Engineer: The target is the bacterial bifunctional protein PyrR: MSEELPKNIMDAAALKRTVERMAHEILETEGGAEGLALIGVVRKGDYLAARLKTVIDRVEGVTVPLGRLDITLYRDDLGRSGSSPVVRKTQIPFDITGKTIVLVDDVLFTGRTTRAALDAIMDYGRPRAIRFAALIDRGNRELPIQPDFTGMKVKTGRGERVMVELSEDGLEDSVYLMNAKAGWIPGED

The starting design is an 86-residue minibinder: SEREELEIRFMQLAREVIRNPGILGPDADEALEALFDIQNGEFLDATIEDEYDALNALIKSIKDEKLREERQKEFDEIYNKFFPDQ

Computed backbone of the complex, before any changes:
């Protein structure tokens, strides 16, 4: 039987419970919040990292450092005009050296984005360790990368895409599958 | 910030177009897949301009002229503010 898309995977209540479970798993595995910091990958990983921080801070009675990492590429390294640069959203306002960093993203797919994020973090210091938390693991790895903390594993077929919608973007919290046809290359018509 | 607000508006516009693929003409499938793939990080070397270009292509493929013009107006406003020196 074929599955119809879009297919809802998580509603808002399920997403909330999943984030809370992941926060408790992080604390249990790391033995508390000492030396812990969170870095979310823009887009959506930064929102999820902030939500995880809220839970962890409340449970442990602490303030865990939070950063966000933006690995967005721009067509022009100097911005469009050279006089009005596009501001990168990376903000890591703490020393990562010696900390256990939990890198947070919304969807783990091939692993390519995760590898790029890991490389970029190392420019900011020498963390003691980096852990990876993904809300959704959709499979289809092209690199030997696995999350240390997973919200949900979702087997996806060719042409399926996982969509994560969050209230920080003015949308209702949800995770769902969509169908898309591969093959479009920007600039080709 | 203004940039964050523009990105929120972009994501909402993209959702309105992506969730309703029946509004799109028959040449839209490739742009739809490109936008999904860029947003899911599948095209690591894609730029933010490539993402905006993919959504613009989708909007231009909307079958209904009135809806297409409405979406195009919102896109142009976001685009011009996000890339102000073009």
């Amino acid at each position: 039987m074929s599955e119809e898309l879009p297919k809802n995977i998580m509603d808002a209540a399920a997403l909330k419970r999943t984030v809370e479970r992941m926060a408790h798993e992080i604390l249990e595995t790391e033995g508390g919040a000492e030396g812990l910091a969170l870095i979310g990958v823009v887009r959506k990983g930064d929102y999820l990292a902030a939500r995880l921080k809220t839970v962890i801070d409340r449970v442990e009675g602490v303030t865990v450092p939070l950063g966000r990492l933006d690995i967005t590429l721009y067509r022009d390294d100097l911005g469009r005009s050279g006089s009005s640069p596009v501001v990168r959203k990376t903000q890591i306002p703490f020393d990562i050296t010696g900390k256990t960093i939990v890198l947070v993203d919304d969807v783990l797919f091939t692993g390519r984005t995760t590898r790029a994020a890991l490389d970029a973090i190392m420019d900011y210091g020498r963390p003691r360790a980096i852990r990876f938390a993904a809300l959704i693991d959709r499979g289809n790895r092209e690199l030997p990368i696995q999350p240390d903390f997973t919200g949900m594993k979702v087997k996806t077929g060719r042409g399926e895409r996982v969509m994560v919608e969050l209230s920080e973007d003015g949308l209702e919290d949800s995770v769902y599958l969509m169908n898309a046809k591969a093959g479009w290359i920007p600039g080709e018509d | 910030s203004e940039r964050e607000e523009l990105e929120i508006r972009f994501m909402q516009l993209a959702r309105e177009v992506i969730r309703n693929p029946g509004i799109l003409g028959p040449d839209a499938d490739e742009a739809l897949e490109a936008l999904f793939d860029i947003q899911n990080g599948e095209f690591l070397d894609a730029t933010i301009e490539d993402e905006y270009d993919a959504l613009n292509a989708l909007i231009k493929s909307i079958k209904d002229e009135k809806l297409r013009e409405e979406r195009q107006k919102e896109f142009d406003e976001i685009y011009n503010k996000f890339f102000p020196d073009q």

Analyst: All structures here are modeled, so every effect on binding is a prediction, not a measurement.

Engineer: The first trial makes the binder swaps R15→K + D45→K. How does it fare?

Analyst: It ranks worse than the starting design, which remains our template. In helix 1, K15 keeps the arginine's packing on target E165 and L171 and its salt bridge to E165. Loop position 45 only grazes target L73, before and after. The contacts don't explain the drop.

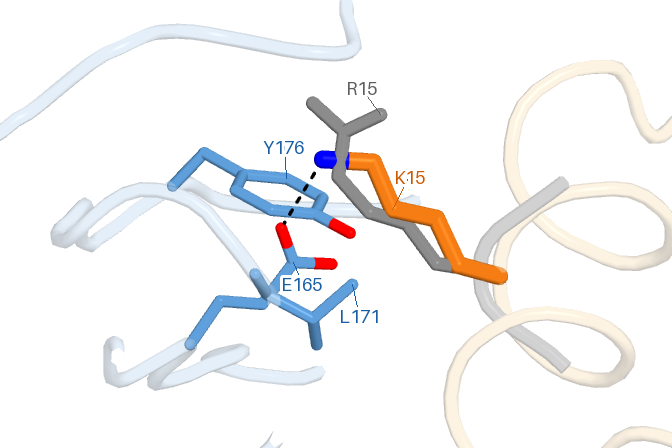
R15→K beside target E165, L171 and Y176, with the old side chain gray, the new one orange and target residues blue. Each close-up shows one of several predicted models, with close polar atoms joined by dashes; the discussion ignores those that don't recur across predictions.

Engineer: What about R19→Y + F36→H?

Analyst: That scores far below the template, and no reliable pose emerges. Binder R19, in helix 1, had rested on target P6 and Y176, and F36, in helix 2, on target R161, M163, M178 and A180. Polar histidine may suit that largely greasy patch poorly, but losing the arginine could matter too.

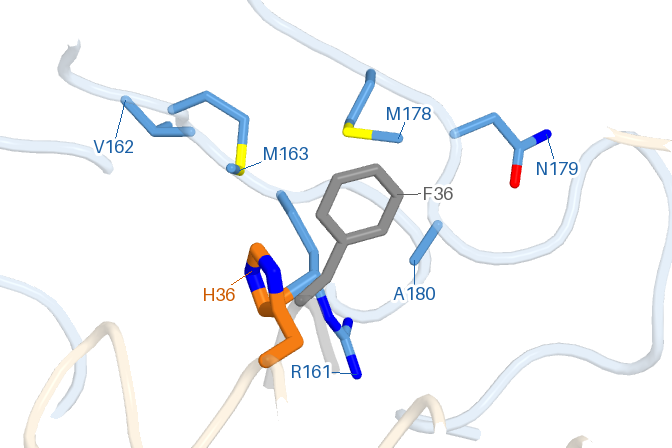
F36→H with target R161, M163, M178 and A180.

Engineer: Next is F43→M + L44→Q + D85→E, all in binder loops.

Analyst: It ranks about level, so the template stays. Q44 gives up the leucine's packing on target R112 and A116, position 43 has no lasting contact either way, and E85 just brushes target S83. Elsewhere, binder R19 gains a hydrogen bond to target Y176. The leucine's packing seems dispensable, unless gains like that offset it.

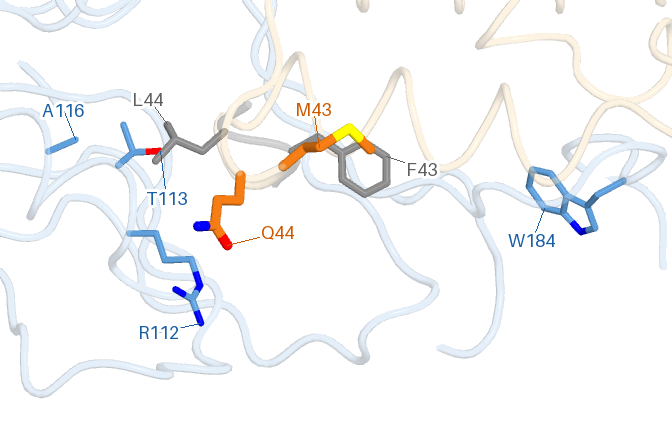
L44→Q and F43→M near target R112, T113 and A116.

Engineer: And R15→Q + G22→Q?

Analyst: This pair outperforms the template in silico and replaces it. Q15 still lies against target E165 and L171, though without the salt bridge, while loop position 22 makes no stable contact before or after. Binder M11 now packs on target D169, and binder R19 hydrogen-bonds to target S174. Position 15 apparently needs no positive charge, but either swap could account for the gain.

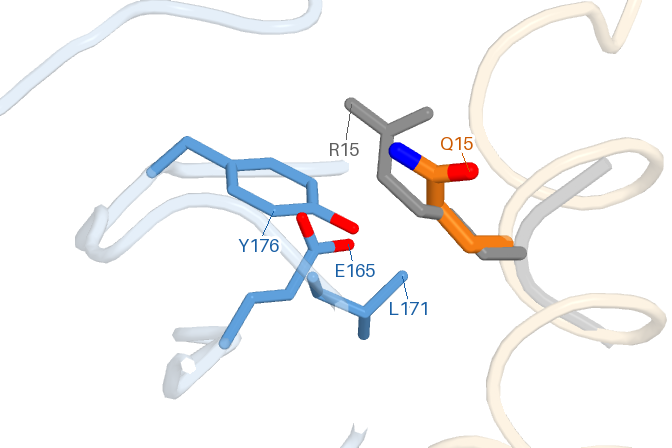
R15→Q with target E165, L171 and Y176.

Engineer: What happens with E42→Q + E51→L?

Analyst: It ranks far worse, and the model cannot place the binder with confidence. Loop residue E42 had packed on target F109, and E51, in helix 3, had formed a salt bridge with target R43. Both swaps remove a negative charge, and leucine has nothing to pair with arginine's charged tip, which may be the problem.

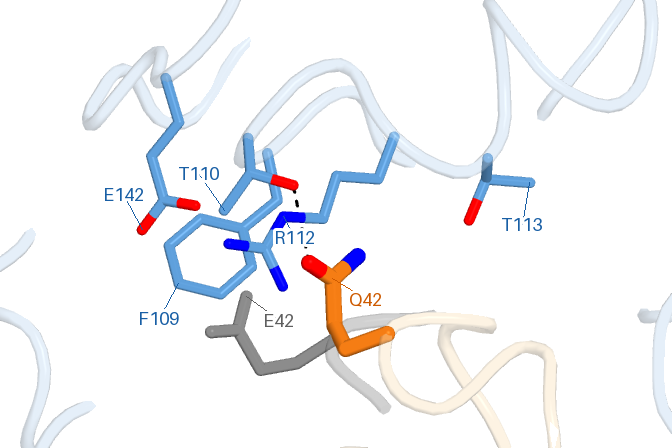
E42→Q near target F109, T110 and R112.

Engineer: How about E33→K + E51→R?

Analyst: Again the design scores far below the template, with no dependable pose. Binder E33, in helix 2, had paired with target R161 and touched A180, while binder E51 paired with target R43. Each swap puts a positive charge where an acid met an arginine, so repulsion is a plausible cause.

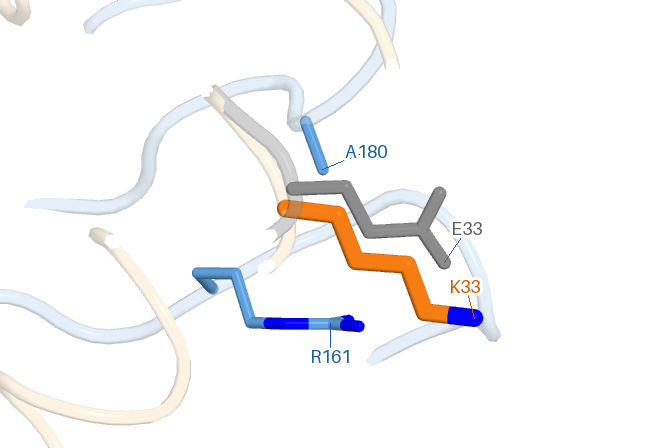
E33→K with target R161 and A180.

Engineer: Then comes E42→I + D50→N.

Analyst: It underperforms by a wide margin in silico. I42 still packs on target F109, but N50, in helix 3, loses the aspartate's salt bridge to target R75. Binder E49 picks up that pairing, while the hydrogen bonds from binder R3 to target Y74 and binder R19 to target S174 disappear. Removing acids again looks costly, though I can't say which matters more.

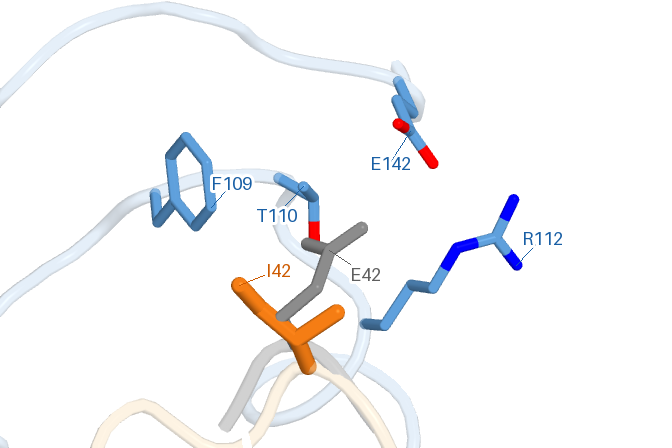
E42→I beside target F109, T110 and R112.

Engineer: What do E4→K + L44→I + P84→S do?

Analyst: They score about even with the template, which is kept. In helix 1, E4 had a salt bridge to target R68. K4 finds other target partners, pairing with D169 and hydrogen-bonding to Y47 and the E168 backbone. I44 touches target A116 as leucine did, and binder S84 loses the proline's contact with target S84. The new partners may make this charge reversal tolerable.

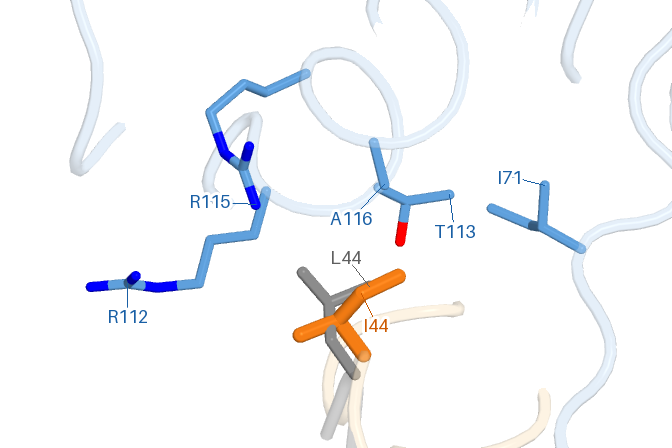
L44→I near target R112, T113 and A116.

Engineer: And E4→A + R19→K?

Analyst: That ranks worse. A4 loses the bridge to target R68 and gains nothing in return. K19 retains the arginine's salt bridge to target E165 and its packing on Y176, but not the hydrogen bond to S174. Arginine's branched tip can serve several partners more readily than lysine's single amine, so either loss could contribute.

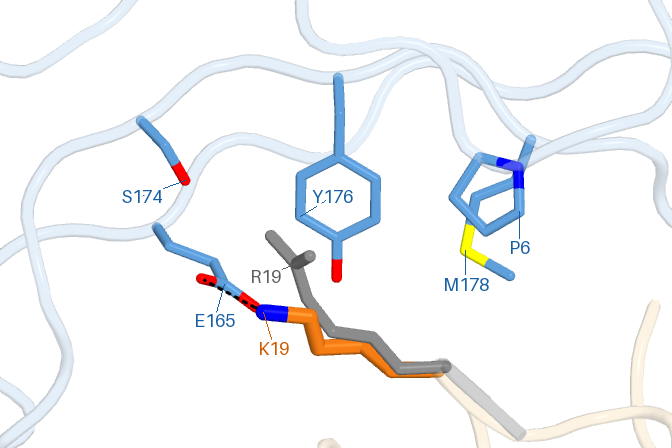
R19→K with target E165, S174 and Y176.

Engineer: What is the result of A28→V + G41→K + F82→M?

Analyst: It scores above the template and takes its place. Loop residue G41 offered only a backbone hydrogen bond to target T113. K41 keeps that, packs on target V41 and T113, hydrogen-bonds to the R43 backbone and forms salt bridges with D105 and D106. A long side chain ending in an amine suits such an acidic site.

Position 28, in helix 2, still has no regular contact, and M82, in helix 4, drops the phenylalanine's contact with target V86. Binder E42 also gains bridges to target R138 and R161. The lysine is the likeliest source of the gain, though it is not tested alone.

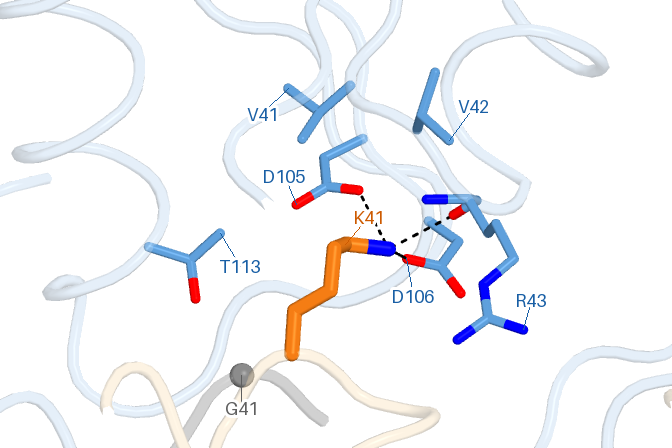
G41→K among target V41, R43, D105, D106 and T113.

Engineer: Where does E33→Y + E49→D land?

Analyst: Far below the new template. Binder E49, in helix 3, had lain against target Y74 and R75 and hydrogen-bonded to the R75 backbone. D49 abandons these for a salt bridge with target R80. Y33 keeps the contact with target A180 and adds packing on R161, while binder E42 loses its bridge to R161. Since aspartate preserves the charge, glutamate's extra reach may be what counts at 49.

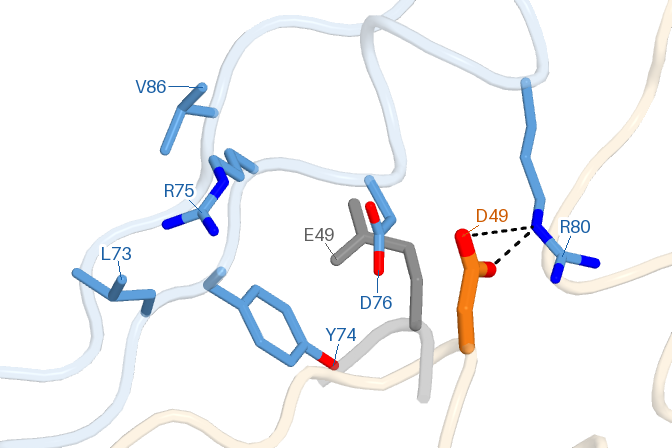
E49→D near target Y74, R75 and R80.

Engineer: Now take D29→E + E51→K.

Analyst: The design ranks far worse and has no trustworthy pose. D29, in helix 2, had touched target K181 and hydrogen-bonded to the A182 backbone. Lengthening it is a mild change, whereas K51 reverses the charge that paired with target R43. Leucine, arginine and lysine at 51 all coincide with a lost pose, which points to a need for the acid, although each comes with another swap.

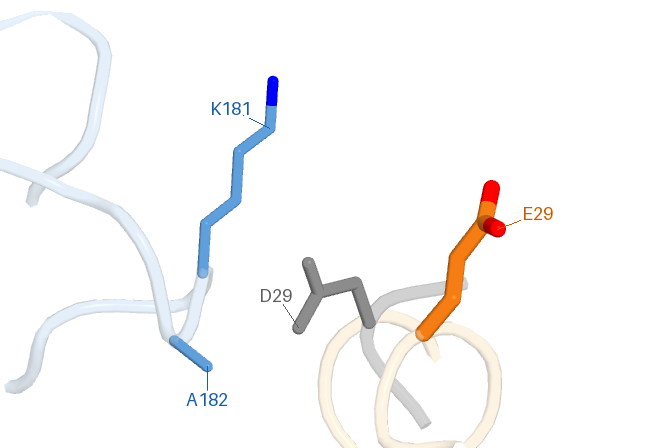
D29→E, overlaid on the template's pose, with target K181 and A182.

Engineer: How do R3→E + F36→M compare?

Analyst: They outperform the template in silico, and both are carried forward. In helix 1, E3 touches target V86 where the arginine touched V87. M36 covers target R161, M163, M178 and A180 as phenylalanine did, losing only N179. Binder E7 also trades its salt bridge with target K89 for bridges to R43 and R88. An acid at 3 may suit these basic surroundings, and flexible methionine may fit its patch well, but their effects can't be separated.

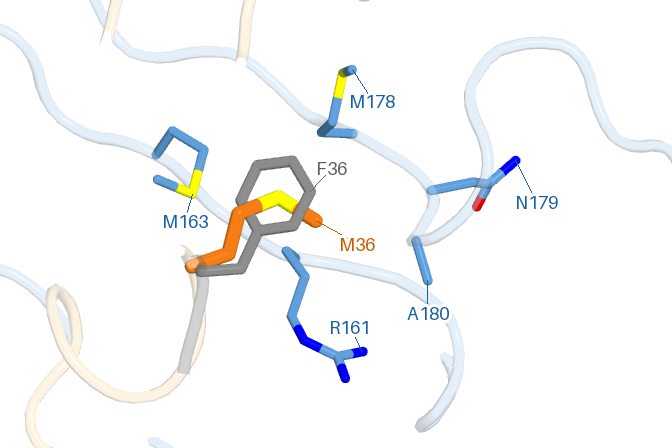
F36→M against target R161, M163, M178, N179 and A180.

Engineer: What about E7→Q + K41→I + E49→R?

Analyst: It scores far below the template, and the binder shifts on the target. Q7 loses the bridges to target R43 and R88. I41 keeps the backbone bond to target T113 and touches I71, but cannot pair with D105 and D106. R49 leaves target R75 and merely skims S83. Several sets of polar contacts go at once, so no single swap takes the blame.

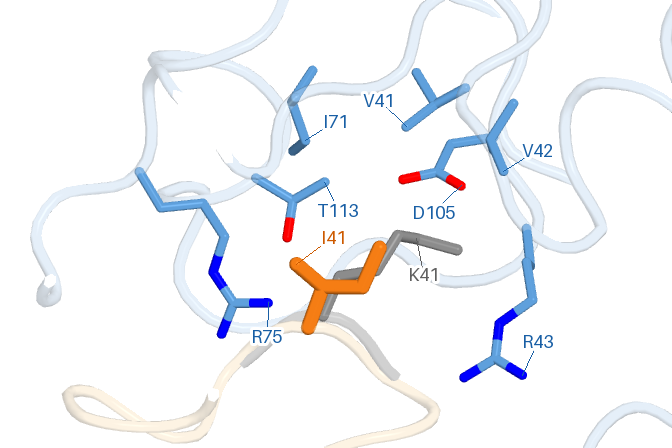
K41→I with target V41, R43, I71, D105 and T113.

Engineer: And I18→M + L32→I?

Analyst: This ranks worse. In helix 1, I18 only brushed target M163, Y176 and M178, while M18 settles against M163. In helix 2, I32 loses the leucine's faint contact with target A180. Binder Q15 also loses its hydrogen bond to target Y176, so these conservative swaps may disturb how the helices sit.

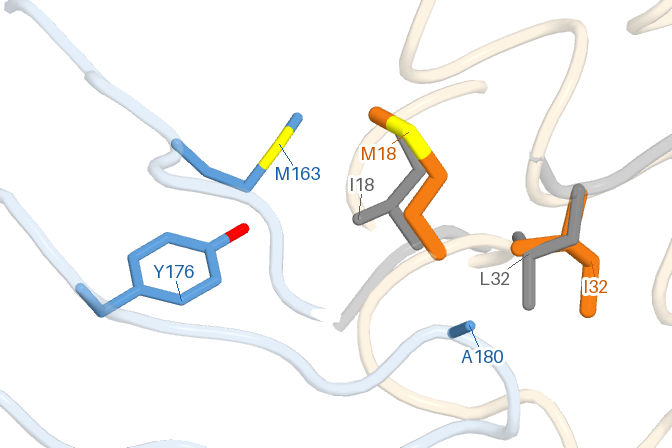
I18→M and L32→I near target M163, Y176 and A180.

Engineer: What comes of M36→F + E49→V + Y79→F?

Analyst: It underperforms heavily in silico. F36 packs on the same target residues as methionine, and position 79, in helix 4, has no persistent contact in either form. V49 loses the packing and hydrogen bond to target R75, and binder E7 returns from target R43 and R88 to K89. Phenylalanine at 36 served in earlier templates, so I suspect the valine, especially as aspartate and arginine at 49 also accompany large drops.

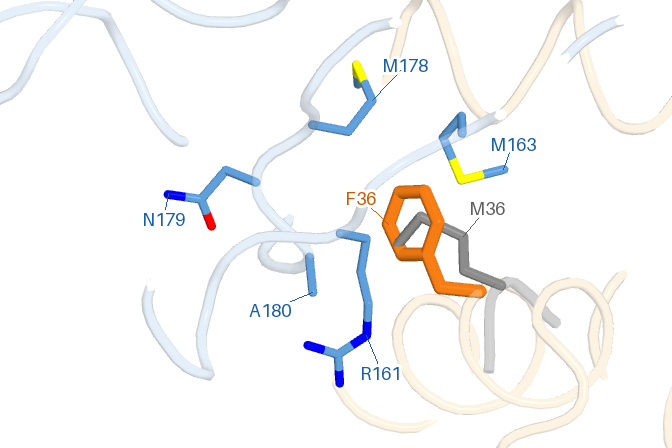
M36→F against target R161, M163, M178 and A180.

Engineer: How does R19→P + L44→M do?

Analyst: It ranks far worse, with no convincing pose. Binder R19 had engaged target E165, S174 and Y176, and binder L44 had packed on target R112 and A116. Proline removes the arginine's polar contacts and lacks the backbone NH that a helix relies on. Glutamine and isoleucine seem tolerated at 44, so proline is the likelier cause.

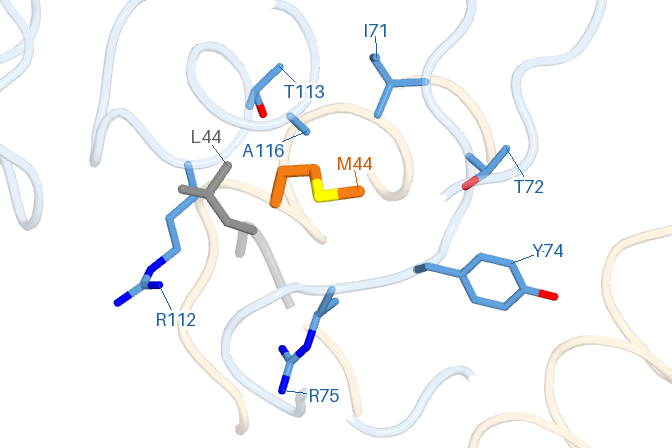
L44→M near target R112, T113 and A116.

Engineer: Which design is best overall?

Analyst: The one carrying R3→E + R15→Q + G22→Q + A28→V + F36→M + G41→K + F82→M. It ranks far better than the start, with a confidently predicted interface.

Its sequence is: SEEEELEIRFMQLAQEVIRNPQILGPDVDEALEALMDIQNKEFLDATIEDEYDALNALIKSIKDEKLREERQKEFDEIYNKMFPDQ

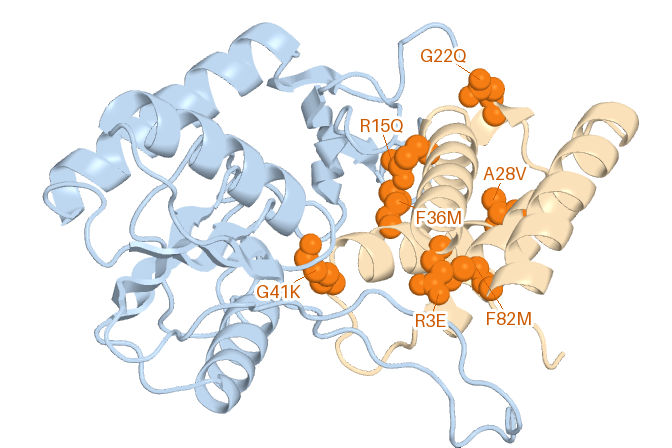
The final complex, with the target pale blue, the binder pale orange and side chains that differ from the start as orange spheres.

Engineer: So what does this target want from a binder?

Analyst: The predictions favor acids facing its arginines. Binder E7 pairs with target R43 and R88, D37 with R161, and D50 and D53 with R75. E51 pairs with R88 in the final model and R43 earlier. They also favor a full-length glutamate at 49 along target R75, and keeping E42 beside target F109.

Positive charge is favored where the target offers acids, with binder K41 reaching target D105 and D106, and binder R19 meeting target E165. Neutral glutamine at 15 can hydrogen-bond to target E165 and Y176. Position 36 suits a hydrophobic side chain over target M163 and M178, with methionine in the best design, while 4 and 44 appear more forgiving.

The predictions argue against neutralizing or reversing the acids at 42 and 49 to 51, shortening E49, or replacing R19, especially with proline. Every trial combines swaps, so each of these preferences is an inference.